# A nanobody against a Moraxella HicB antitoxin

A tyrosine stands out on a strand of the target, a type II toxin-antitoxin system HicB family antitoxin from an unclassified Moraxella. Around it lie an acidic strand and loop, hydrophobic side chains and a helical face. All structures and binding outcomes here are computer predictions, not measurements.

Target, possibly a single domain: MTNTMTINDHEAIITFDSEIGLFYGEFIGLNGSAGFYGDSTDDLYEQGALSLHRFLEVCSEQGINPYQS

Starting nanobody: QVQLQESGGGLVQAGGSLTLSCAVSGLTFSDYTMGWFRQAPGKEREFVAAIMSIGDRPYYTDSVKGRFTISRDNAKNTVFLQMNSLKPEDTAVYYCAADASRYGGQITRAEAYDYWGQGTQVTVSS

Predicted complex (target, then binder):
Amino acid sequence: MTNTMTINDHEAIITFDSEIGLFYGEFIGLNGSAGFYGDSTDDLYEQGALSLHRFLEVCSEQGINPYQS
Amino acid sequence: QVQLQESGGGLVQAGGSLTLSCAVSGLTFSDYTMGWFRQAPGKEREFVAAIMSIGDRPYYTDSVKGRFTISRDNAKNTVFLQMNSLKPEDTAVYYCAADASRYGGQITRAEAYDYWGQGTQVTVSS
């Protein structure tokens, strides 16, 4: 079973990074990598929202479709 | 052309301090996650610290927490690693790296970083 979170209507896969003792999240279905780290569910939501917002903002500024076809 | 250039390495006695710098050109520096890795002779390159582009949040491997501080100065396109309370086991070549994804990735994996410096030697004597 893959652990997932939904953040602002986008799905992310959550794994544990034992190198630094934090959870790592990565959004799926994006035209690029948007990842984030957190130490709790609330932290992951906050950090994931920031990562997603920046990804979409840059895509908009550069005229890039943020989703894979 | 992207270039990363480390400086500040050298020989220092145990318990001492060094500040490493990495000057970056050829990219929009504020968009990149920056990392420091190190490699001792005969060992795999290992993660030391990273500072993400989003929120400038720092992350450290357990062995350096409380002793090392990563920071960045976006006006100077430079990332720093302040190393305090140095130990002989910190002896390594230290590498600066930039994550080409620009929006985050697995910061502890060397494979996530597309741009690398040439490295600077840090030697900690007992």
């Amino acid at each position: 079973m893959t652990n997932t979170m939904t953040i602002n209507d986008h799905e992310a896969i959550i794994t544990f990074d034992s190198e630094i003792g934090l959870f790592y999240g990565e959004f799926i279905g994006l035209n690029g990598s948007a990842g984030f780290y957190g130490d709790s569910t609330d932290d992951l939501y906050e950090q994931g929202a920031l990562s997603l917002h920046r990804f979409l903002e840059v895509c908009s500024e550069q005229g890039i479709n943020p989703y894979q076809s | 052309q992207v270039q990363l250039q480390e400086s500040g390495g050298g020989l220092v006695q145990a318990g001492g301090s060094l500040t490493l710098s990495c000057a970056v050109s050829g990219l929009t520096f504020s968009d990149y996650t920056m990392g420091w890795f190190r490699q001792a002779p005969g060992k795999e390159r290992e993660f030391v610290a990273a500072i993400m582009s989003i929120g400038d949040r720092p992350y450290y491997t357990d062995s350096v927490k409380g002793r090392f501080t990563i920071s960045r100065d976006n006006a100077k396109n430079t990332v720093f690693l302040q190393m305090n309370s140095l130990k002989p086991e910190d002896t390594a070549v230290y590498y600066c790296a930039a994550d080409a994804s620009r929006y985050g990735g697995q910061i502890t994996r060397a494979e996530a970083y597309d741009y690398w410096g040439q490295g600077t030697q840090v030697t900690v004597s007992s």

Numbering is sequential along each chain, not by an antibody scheme, and all mutations are in the binder. At the start, its CDR3 runs from the target's helical face past that tyrosine, Tyr37, to Asp17. CDR2 reaches both Tyr37 and the helices, while CDR1 Asp31 forms a salt bridge with target Arg54. The starting design is the first lead.

## Round 1: Arg57Asp/Ile107Glu

CDR2 Arg57 pairs with target Asp43 and lies against Gln47; CDR3 Ile107 holds target Tyr37 through packing and a backbone hydrogen bond. Once these mutations are made, the predicted interaction is severely undermined. No reliable pose emerges. An acid facing Asp43 and a charge replacing a hydrophobic contact could each be responsible.

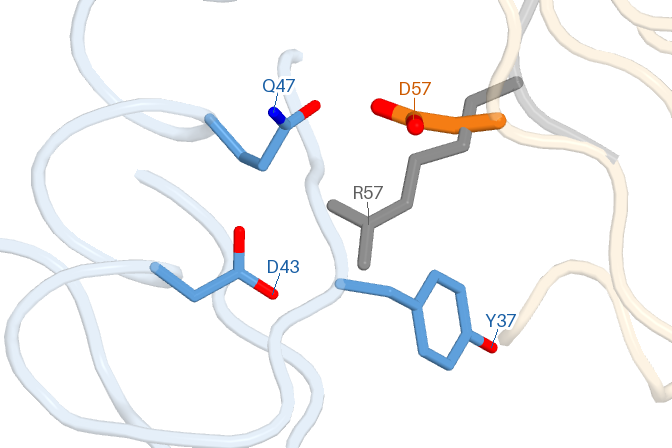
Arg57Asp, laid onto the earlier pose, near target Tyr37, Asp43 and Gln47, with the old side chain gray, the new one orange and target residues blue. Each close-up shows one of several predicted models, with close polar atoms joined by dashes; the text follows the consensus of the predictions, so the two can differ.

## Round 2: Tyr59Phe/Thr108Ile

CDR2 Tyr59 rests against target Ile20, Leu22 and Tyr37. CDR3 Thr108 hydrogen-bonds to target Asp17 and touches Glu19 and Ile20. The model suggests that the pair leaves affinity lower than before. The pose is uncertain, but each mutation removes a hydroxyl, and that of Thr108 has an evident partner to lose.

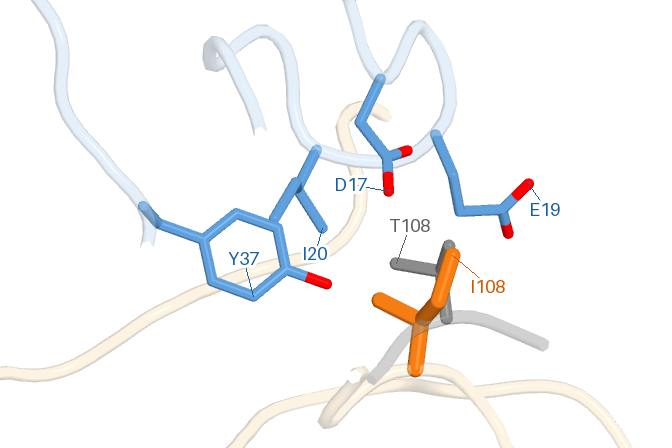
Thr108Ile with target Asp17, Glu19, Ile20 and Tyr37.

## Round 3: Ile54Lys/Arg102Met

CDR2 Ile54 contacts target Leu50 and Arg54, and CDR3 Arg102 hydrogen-bonds to target Gln62. If these mutations are introduced, the computed verdict for binding is essentially no change. Lys54 brings a like charge near target Arg54, while Met102 settles against target Val58. A penalty and a gain may cancel, or both may be small.

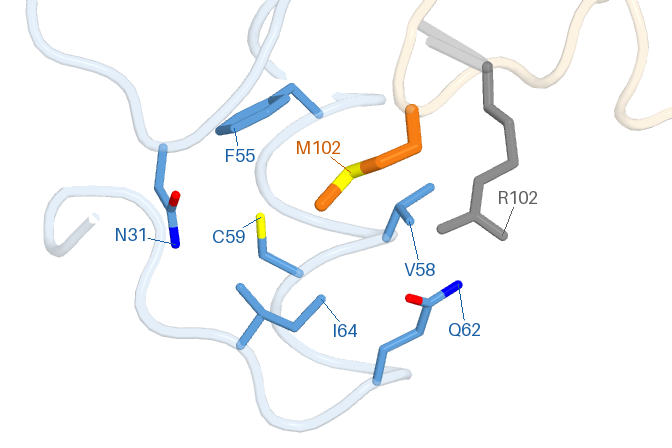
Arg102Met with target Phe55, Val58 and Gln62.

## Round 4: Ile107Met/Thr108Ile

These CDR3 neighbors hydrogen-bond to target Tyr37 and Asp17, respectively. Within the binder, the double change decreases predicted affinity. Met107 still touches Tyr37 without the backbone bond, and Ile108 keeps only target Ile20. Binder Tyr59 leaves Ile20 and bonds to the Tyr37 backbone. Greasier side chains apparently cannot replace the lost polar contacts.

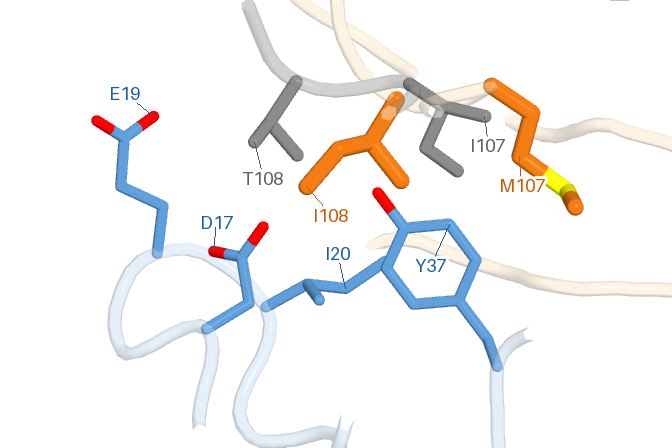
Ile107Met/Thr108Ile with target Asp17, Glu19, Ile20 and Tyr37.

## Round 5: Ser101Lys/Arg102Glu

In CDR3, Ser101 grazes target Ser33 and Arg102 bonds to target Gln62. With these mutations, the modelled interaction stays about as it is in the current lead. Lys101 finds no lasting partner, Glu102 leans on target Arg54, and binder Gln106 gains a backbone hydrogen bond with target Tyr24. Tolerance of a charge reversal suggests the Gln62 bond is dispensable.

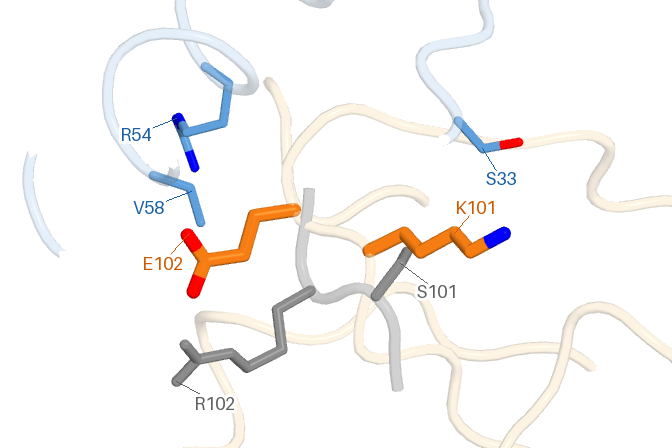
Ser101Lys/Arg102Glu, with the old binder laid onto the new pose, near target Ser33, Arg54 and Val58.

## Round 6: Arg102Ala/Tyr103Val

Beside Arg102 and its bond to target Gln62, Tyr103 covers target Phe55 and Val58 and makes a backbone hydrogen bond with Ser51. The model suggests that this pair leaves affinity higher than before, and it becomes the current lead.

Ala102 touches target Val58, while Val103 nestles among Ala34, Ser51, Arg54 and Phe55. Binder Ile54 shifts from target Leu50 to Ser51. Binder Gly104 gains a backbone-to-backbone bond with target Gly35, and Gln106 a backbone bond with target Tyr24. Smaller side chains probably let CDR3 sit closer to the strands.

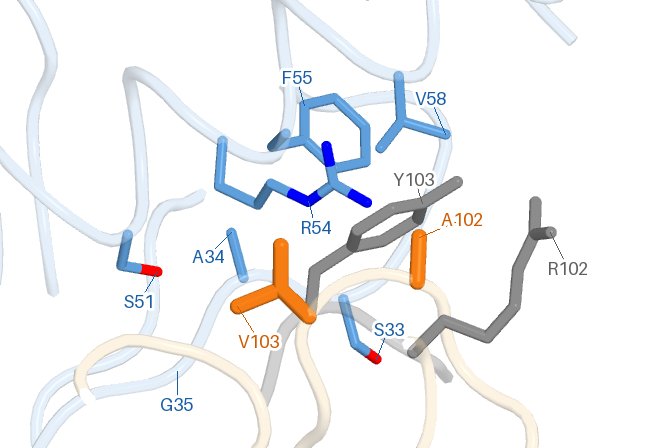
Arg102Ala/Tyr103Val with target Ala34, Gly35, Ser51, Arg54, Phe55 and Val58.

## Round 7: Ile54Gly/Thr108Ile

Binder Ile54 now touches target Ser51 and Arg54, and Thr108 still bonds to target Asp17. With these mutations, the computed verdict is major impairment. Gly54 loses contact, and Ile108 retains only target Glu19 and Ile20. Binder Gln106 also loses its bonds with target Asp17 and Tyr24, and Tyr59 leaves Ile20, suggesting that the interface loosens broadly.

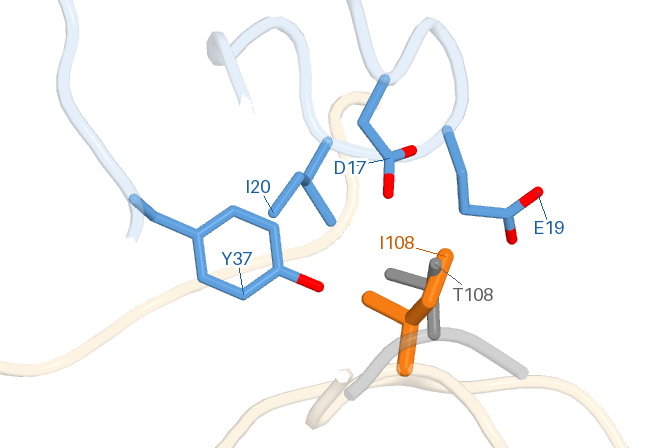
Thr108Ile with target Asp17, Glu19, Ile20 and Tyr37.

## Round 8: Gln106Phe/Ile107Pro

In the current lead, CDR3 Gln106 hydrogen-bonds to target Asp17 and engages Tyr24 through packing and a backbone bond; Ile107 holds target Tyr37. The change sharply decreases predicted affinity, and no dependable pose results. Phenylalanine cannot bond to Asp17 as an amide does, and proline lacks a backbone NH, so either could disrupt this stretch.

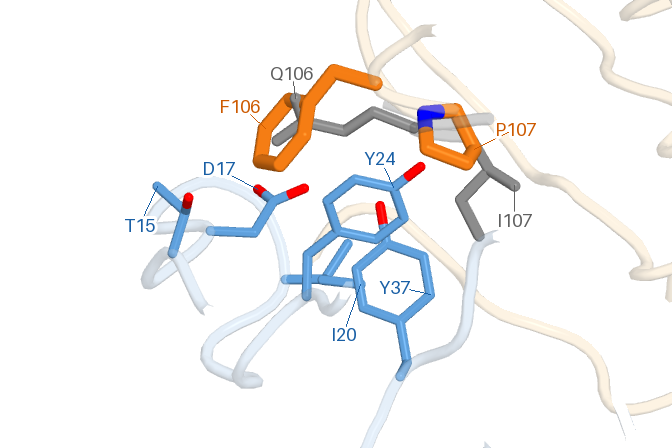
Gln106Phe/Ile107Pro with target Asp17, Ile20, Tyr24 and Tyr37.

## Round 9: Gly104Ser/Gly105Leu

In CDR3, Gly104 pairs backbones with target Gly35, and Gly105 skims target Tyr24 and Ser33. Once both are replaced, the predicted interaction is badly undermined. Ser104 keeps the pairing, Leu105 reaches Ser33, and binder Asp62 gains a backbone bond with target Glu19. However, binder Gln106 loses its bonds with Asp17 and Tyr24, and Ile54 leaves target Ser51. The loop may need glycine's compactness or backbone freedom.

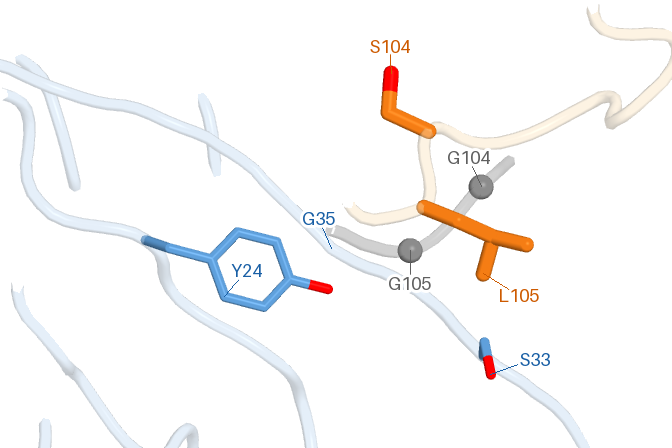
Gly104Ser/Gly105Leu with target Tyr24, Ser33 and Gly35.

## Round 10: Gly105Arg/Thr108Val

Binder Gly105 sits lightly by target Tyr24 and Ser33, while Thr108 bonds to target Asp17. The model puts this variant's affinity far lower than before. Arg105 touches Ser33, and Val108 preserves threonine's packing without its hydrogen bond. The bonds from binder Gly104 to target Gly35 and from Gln106 to Asp17 also disappear. Added bulk and the missing hydroxyl are both plausible causes.

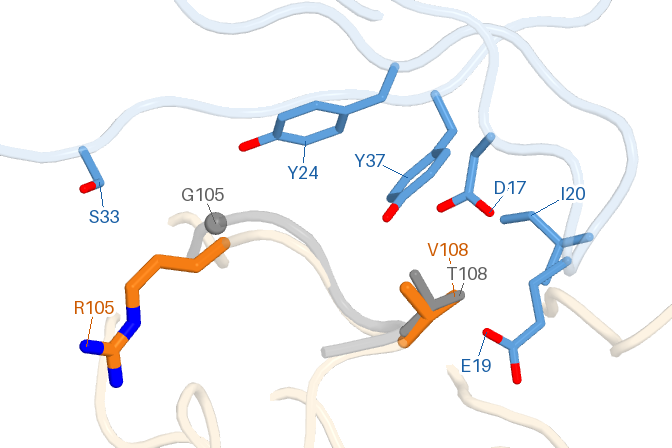
Gly105Arg/Thr108Val with target Asp17, Glu19, Ile20, Tyr24 and Ser33.

## Round 11: Ser101Gly/Arg109Lys

Neither CDR3 residue is in sustained contact with the target in the current lead. If these mutations are introduced, the computed verdict is improvement, so the variant becomes the current lead. Gly101 and Lys109 make no lasting contacts either. The interface does not explain the gain, though an effect on loop shape is possible.

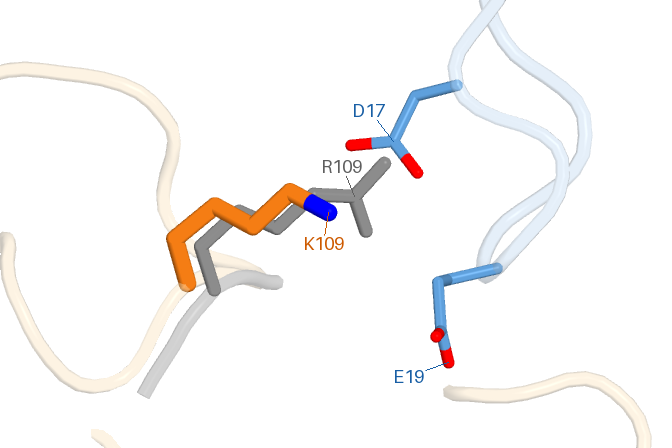
Arg109Lys with target Asp17 and Glu19.

## Round 12: Gly105Ile/Gln106Lys

Binder Gly105 brushes target Tyr24 and Ser33, and Gln106 bonds with Asp17 and Tyr24. The change greatly decreases predicted affinity. Ile105 makes only glancing contacts, Lys106 keeps just the Tyr24 packing, and binder Thr108 loses its packing against Asp17. A new salt bridge from binder Lys109 to target Glu19 apparently cannot compensate.

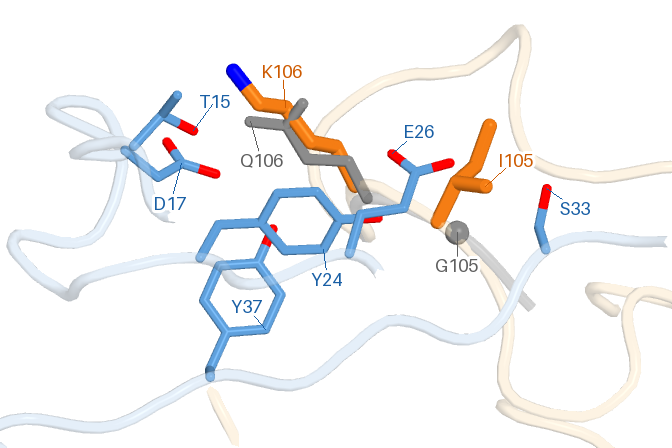
Gly105Ile/Gln106Lys with target Asp17, Tyr24, Ser33 and Tyr37.

## Round 13: Gln106Lys/Ala112Pro

Binder Gln106 links target Asp17 and Tyr24, whereas CDR3 Ala112 has no stable target contact. Once these mutations are made, the modelled interaction is much weaker. Lys106 keeps its hold on Tyr24 but, despite its positive charge, does not pair with Asp17. Binder Thr108 again loses packing there. Pro112 stays out of contact, though it might constrain the loop.

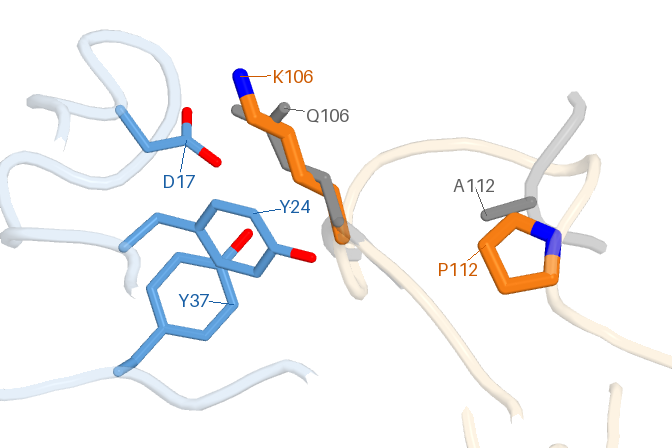
Gln106Lys/Ala112Pro with target Asp17, Tyr24 and Tyr37.

## Round 14: Val103Trp/Gln106Glu

Binder Val103 sits among target Ala34, Ser51, Arg54 and Phe55, and Gln106 bonds to target Asp17. The model suggests that the pair leaves affinity far lower. Trp103 lies against target Ser33, Phe55 and Val58, and binder Gly104 loses its pairing with target Gly35. Glu106 puts a negative charge beside Asp17. Both crowding and repulsion may contribute.

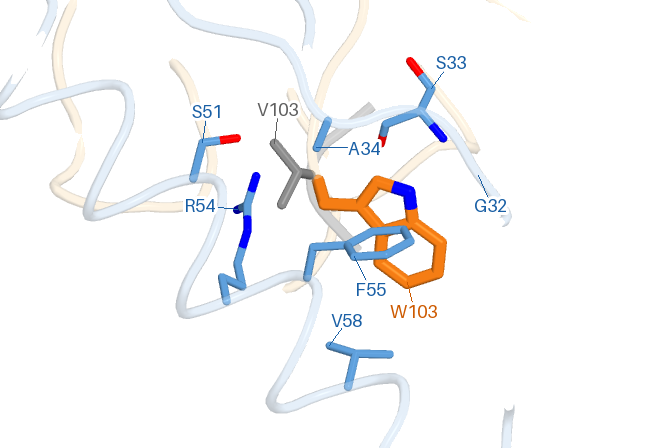
Val103Trp with target Ser33, Ala34, Ser51, Arg54, Phe55 and Val58.

## Round 15: Gln106Lys/Ile107Val

Binder Gln106 engages target Asp17 and Tyr24, and Ile107 engages target Tyr37. With these mutations, the computed verdict is impairment. Val107 keeps the Tyr37 contacts and Lys106 those with Tyr24, while binder Lys109 pairs with target Glu19. As in the other Lys106 variants, the bond to Asp17 and the packing of Thr108 against it vanish, making that region the likelier cause.

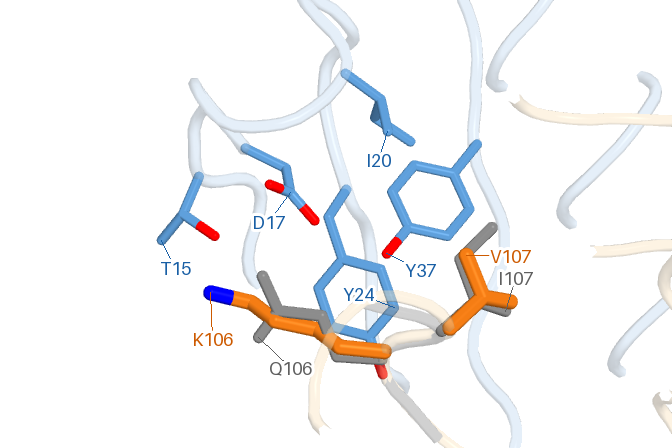
Gln106Lys/Ile107Val with target Asp17, Ile20, Tyr24 and Tyr37.

## Round 16: Tyr59Phe/Gly104Tyr

Binder Tyr59 spans target Ile20, Leu22 and Tyr37, and Gly104 pairs with target Gly35. The change decreases predicted affinity steeply. Yet Phe59 keeps the packing, and Tyr104 keeps the backbone bond while resting against Gly35. Binder Arg57 gains a bond to the Tyr37 backbone, and Ile54 leaves target Ser51. These modest shifts do not account for so large a drop.

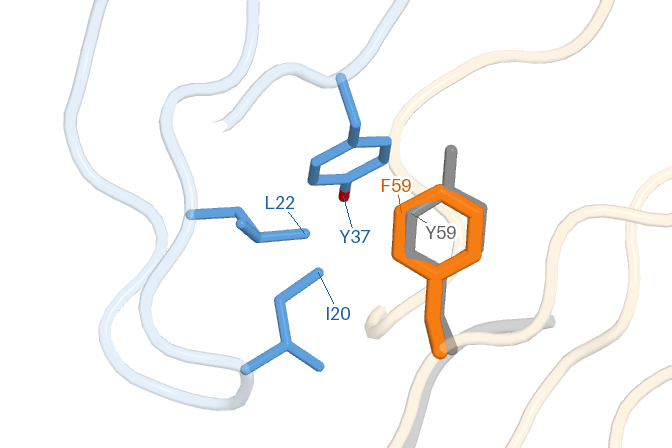
Tyr59Phe with target Ile20, Leu22 and Tyr37.

## Round 17: Tyr59Val/Gly105Arg

Binder Tyr59 covers target Ile20, Leu22 and Tyr37, while Gly105 lies near target Tyr24 and Ser33. Once both are mutated, the predicted interaction is heavily undermined. Val59 no longer reaches Tyr37, and Arg105 only grazes Tyr24 and Tyr37. Binder Gln106 loses its bond to target Asp17, as in every variant with a side chain at 105, which suggests that bulk there displaces it.

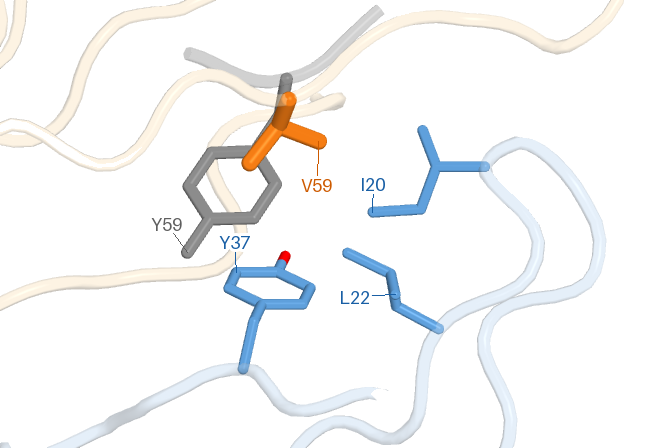
Tyr59Val with target Ile20, Leu22 and Tyr37.

## Round 18: Arg57Lys/Tyr59Gln

In CDR2, Arg57 contacts target Asp43 and Gln47, and Tyr59 touches target Ile20, Leu22 and Tyr37. The model puts affinity after these mutations far below the current lead's. Lys57 loses contact despite keeping the charge, and Gln59 gives up Tyr37. Arginine's reach and the aromatic ring may both matter, and extra packing by binder Gln106 and Ile107 does not make up the loss.

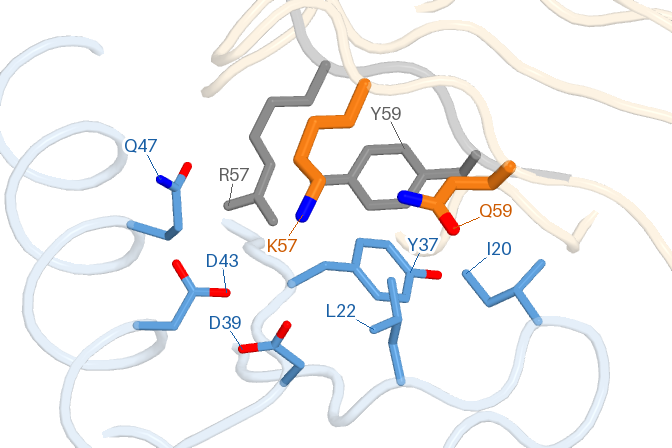
Arg57Lys/Tyr59Gln with target Ile20, Leu22, Tyr37, Asp43 and Gln47.

## Round 19: Gly55Ser/Asp99Gln

Neither CDR2 Gly55 nor CDR3 Asp99 has a persistent target contact. If these mutations are introduced, the computed verdict is improvement, and they are carried forward. Ser55 brushes target Gln47, Gln99 remains out of contact, and binder Ile107 adds packing against target Ile20. Removing an acid might suit this acidic target, but the contacts explain little.

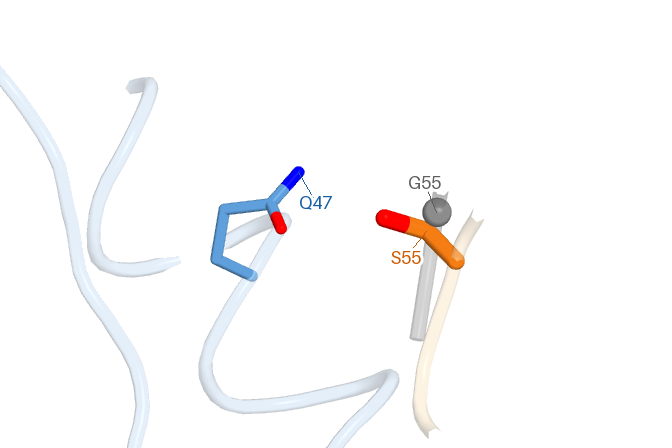
Gly55Ser with target Gln47.

## What the target wants from a binder

The best design carries Gly55Ser/Asp99Gln/Ser101Gly/Arg102Ala/Tyr103Val/Arg109Lys. Its interface is modelled with confidence, and its predicted binding is far better than the starting design's.

Final sequence: QVQLQESGGGLVQAGGSLTLSCAVSGLTFSDYTMGWFRQAPGKEREFVAAIMSISDRPYYTDSVKGRFTISRDNAKNTVFLQMNSLKPEDTAVYYCAAQAGAVGGQITKAEAYDYWGQGTQVTVSS

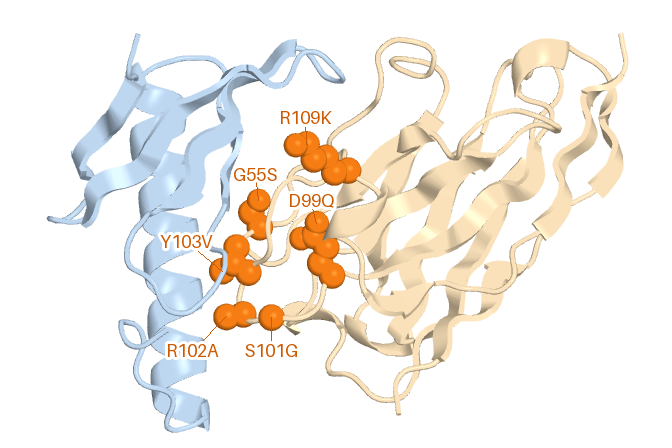
The final complex, with the target pale blue, the binder pale orange and side chains that differ from the start as orange spheres.

Mutations always come in pairs here, so individual preferences are inferences. The predictions favor keeping binder positions 104 to 108 intact. Glycines at 104 and 105 suit the close approach to target Ser33 and Gly35. An amide at 106 and a hydroxyl at 108 hydrogen-bond to target Asp17, with Gln106 also holding Tyr24. Ile107 supplies a branched hydrophobic side chain and a backbone bond for target Tyr37. Small nonpolar residues at 102 and 103 are favored against the helical face around target Phe55 and Val58.

In CDR2, the predictions favor arginine at 57 for target Asp43, tyrosine at 59 across target Ile20, Leu22 and Tyr37, and a substantial side chain at 54 against the helix. Binder Asp31, Phe47 and Met52 contact target Arg54, Ile20 and Phe36/Tyr37, respectively, but remain untested.

The predictions disfavor bulk at binder positions 103 to 105, either charge at 106, loss of the hydroxyl at 108, and an acid facing target Asp43. They leave most room for change at 102 and at peripheral positions such as 55, 99, 101 and 109.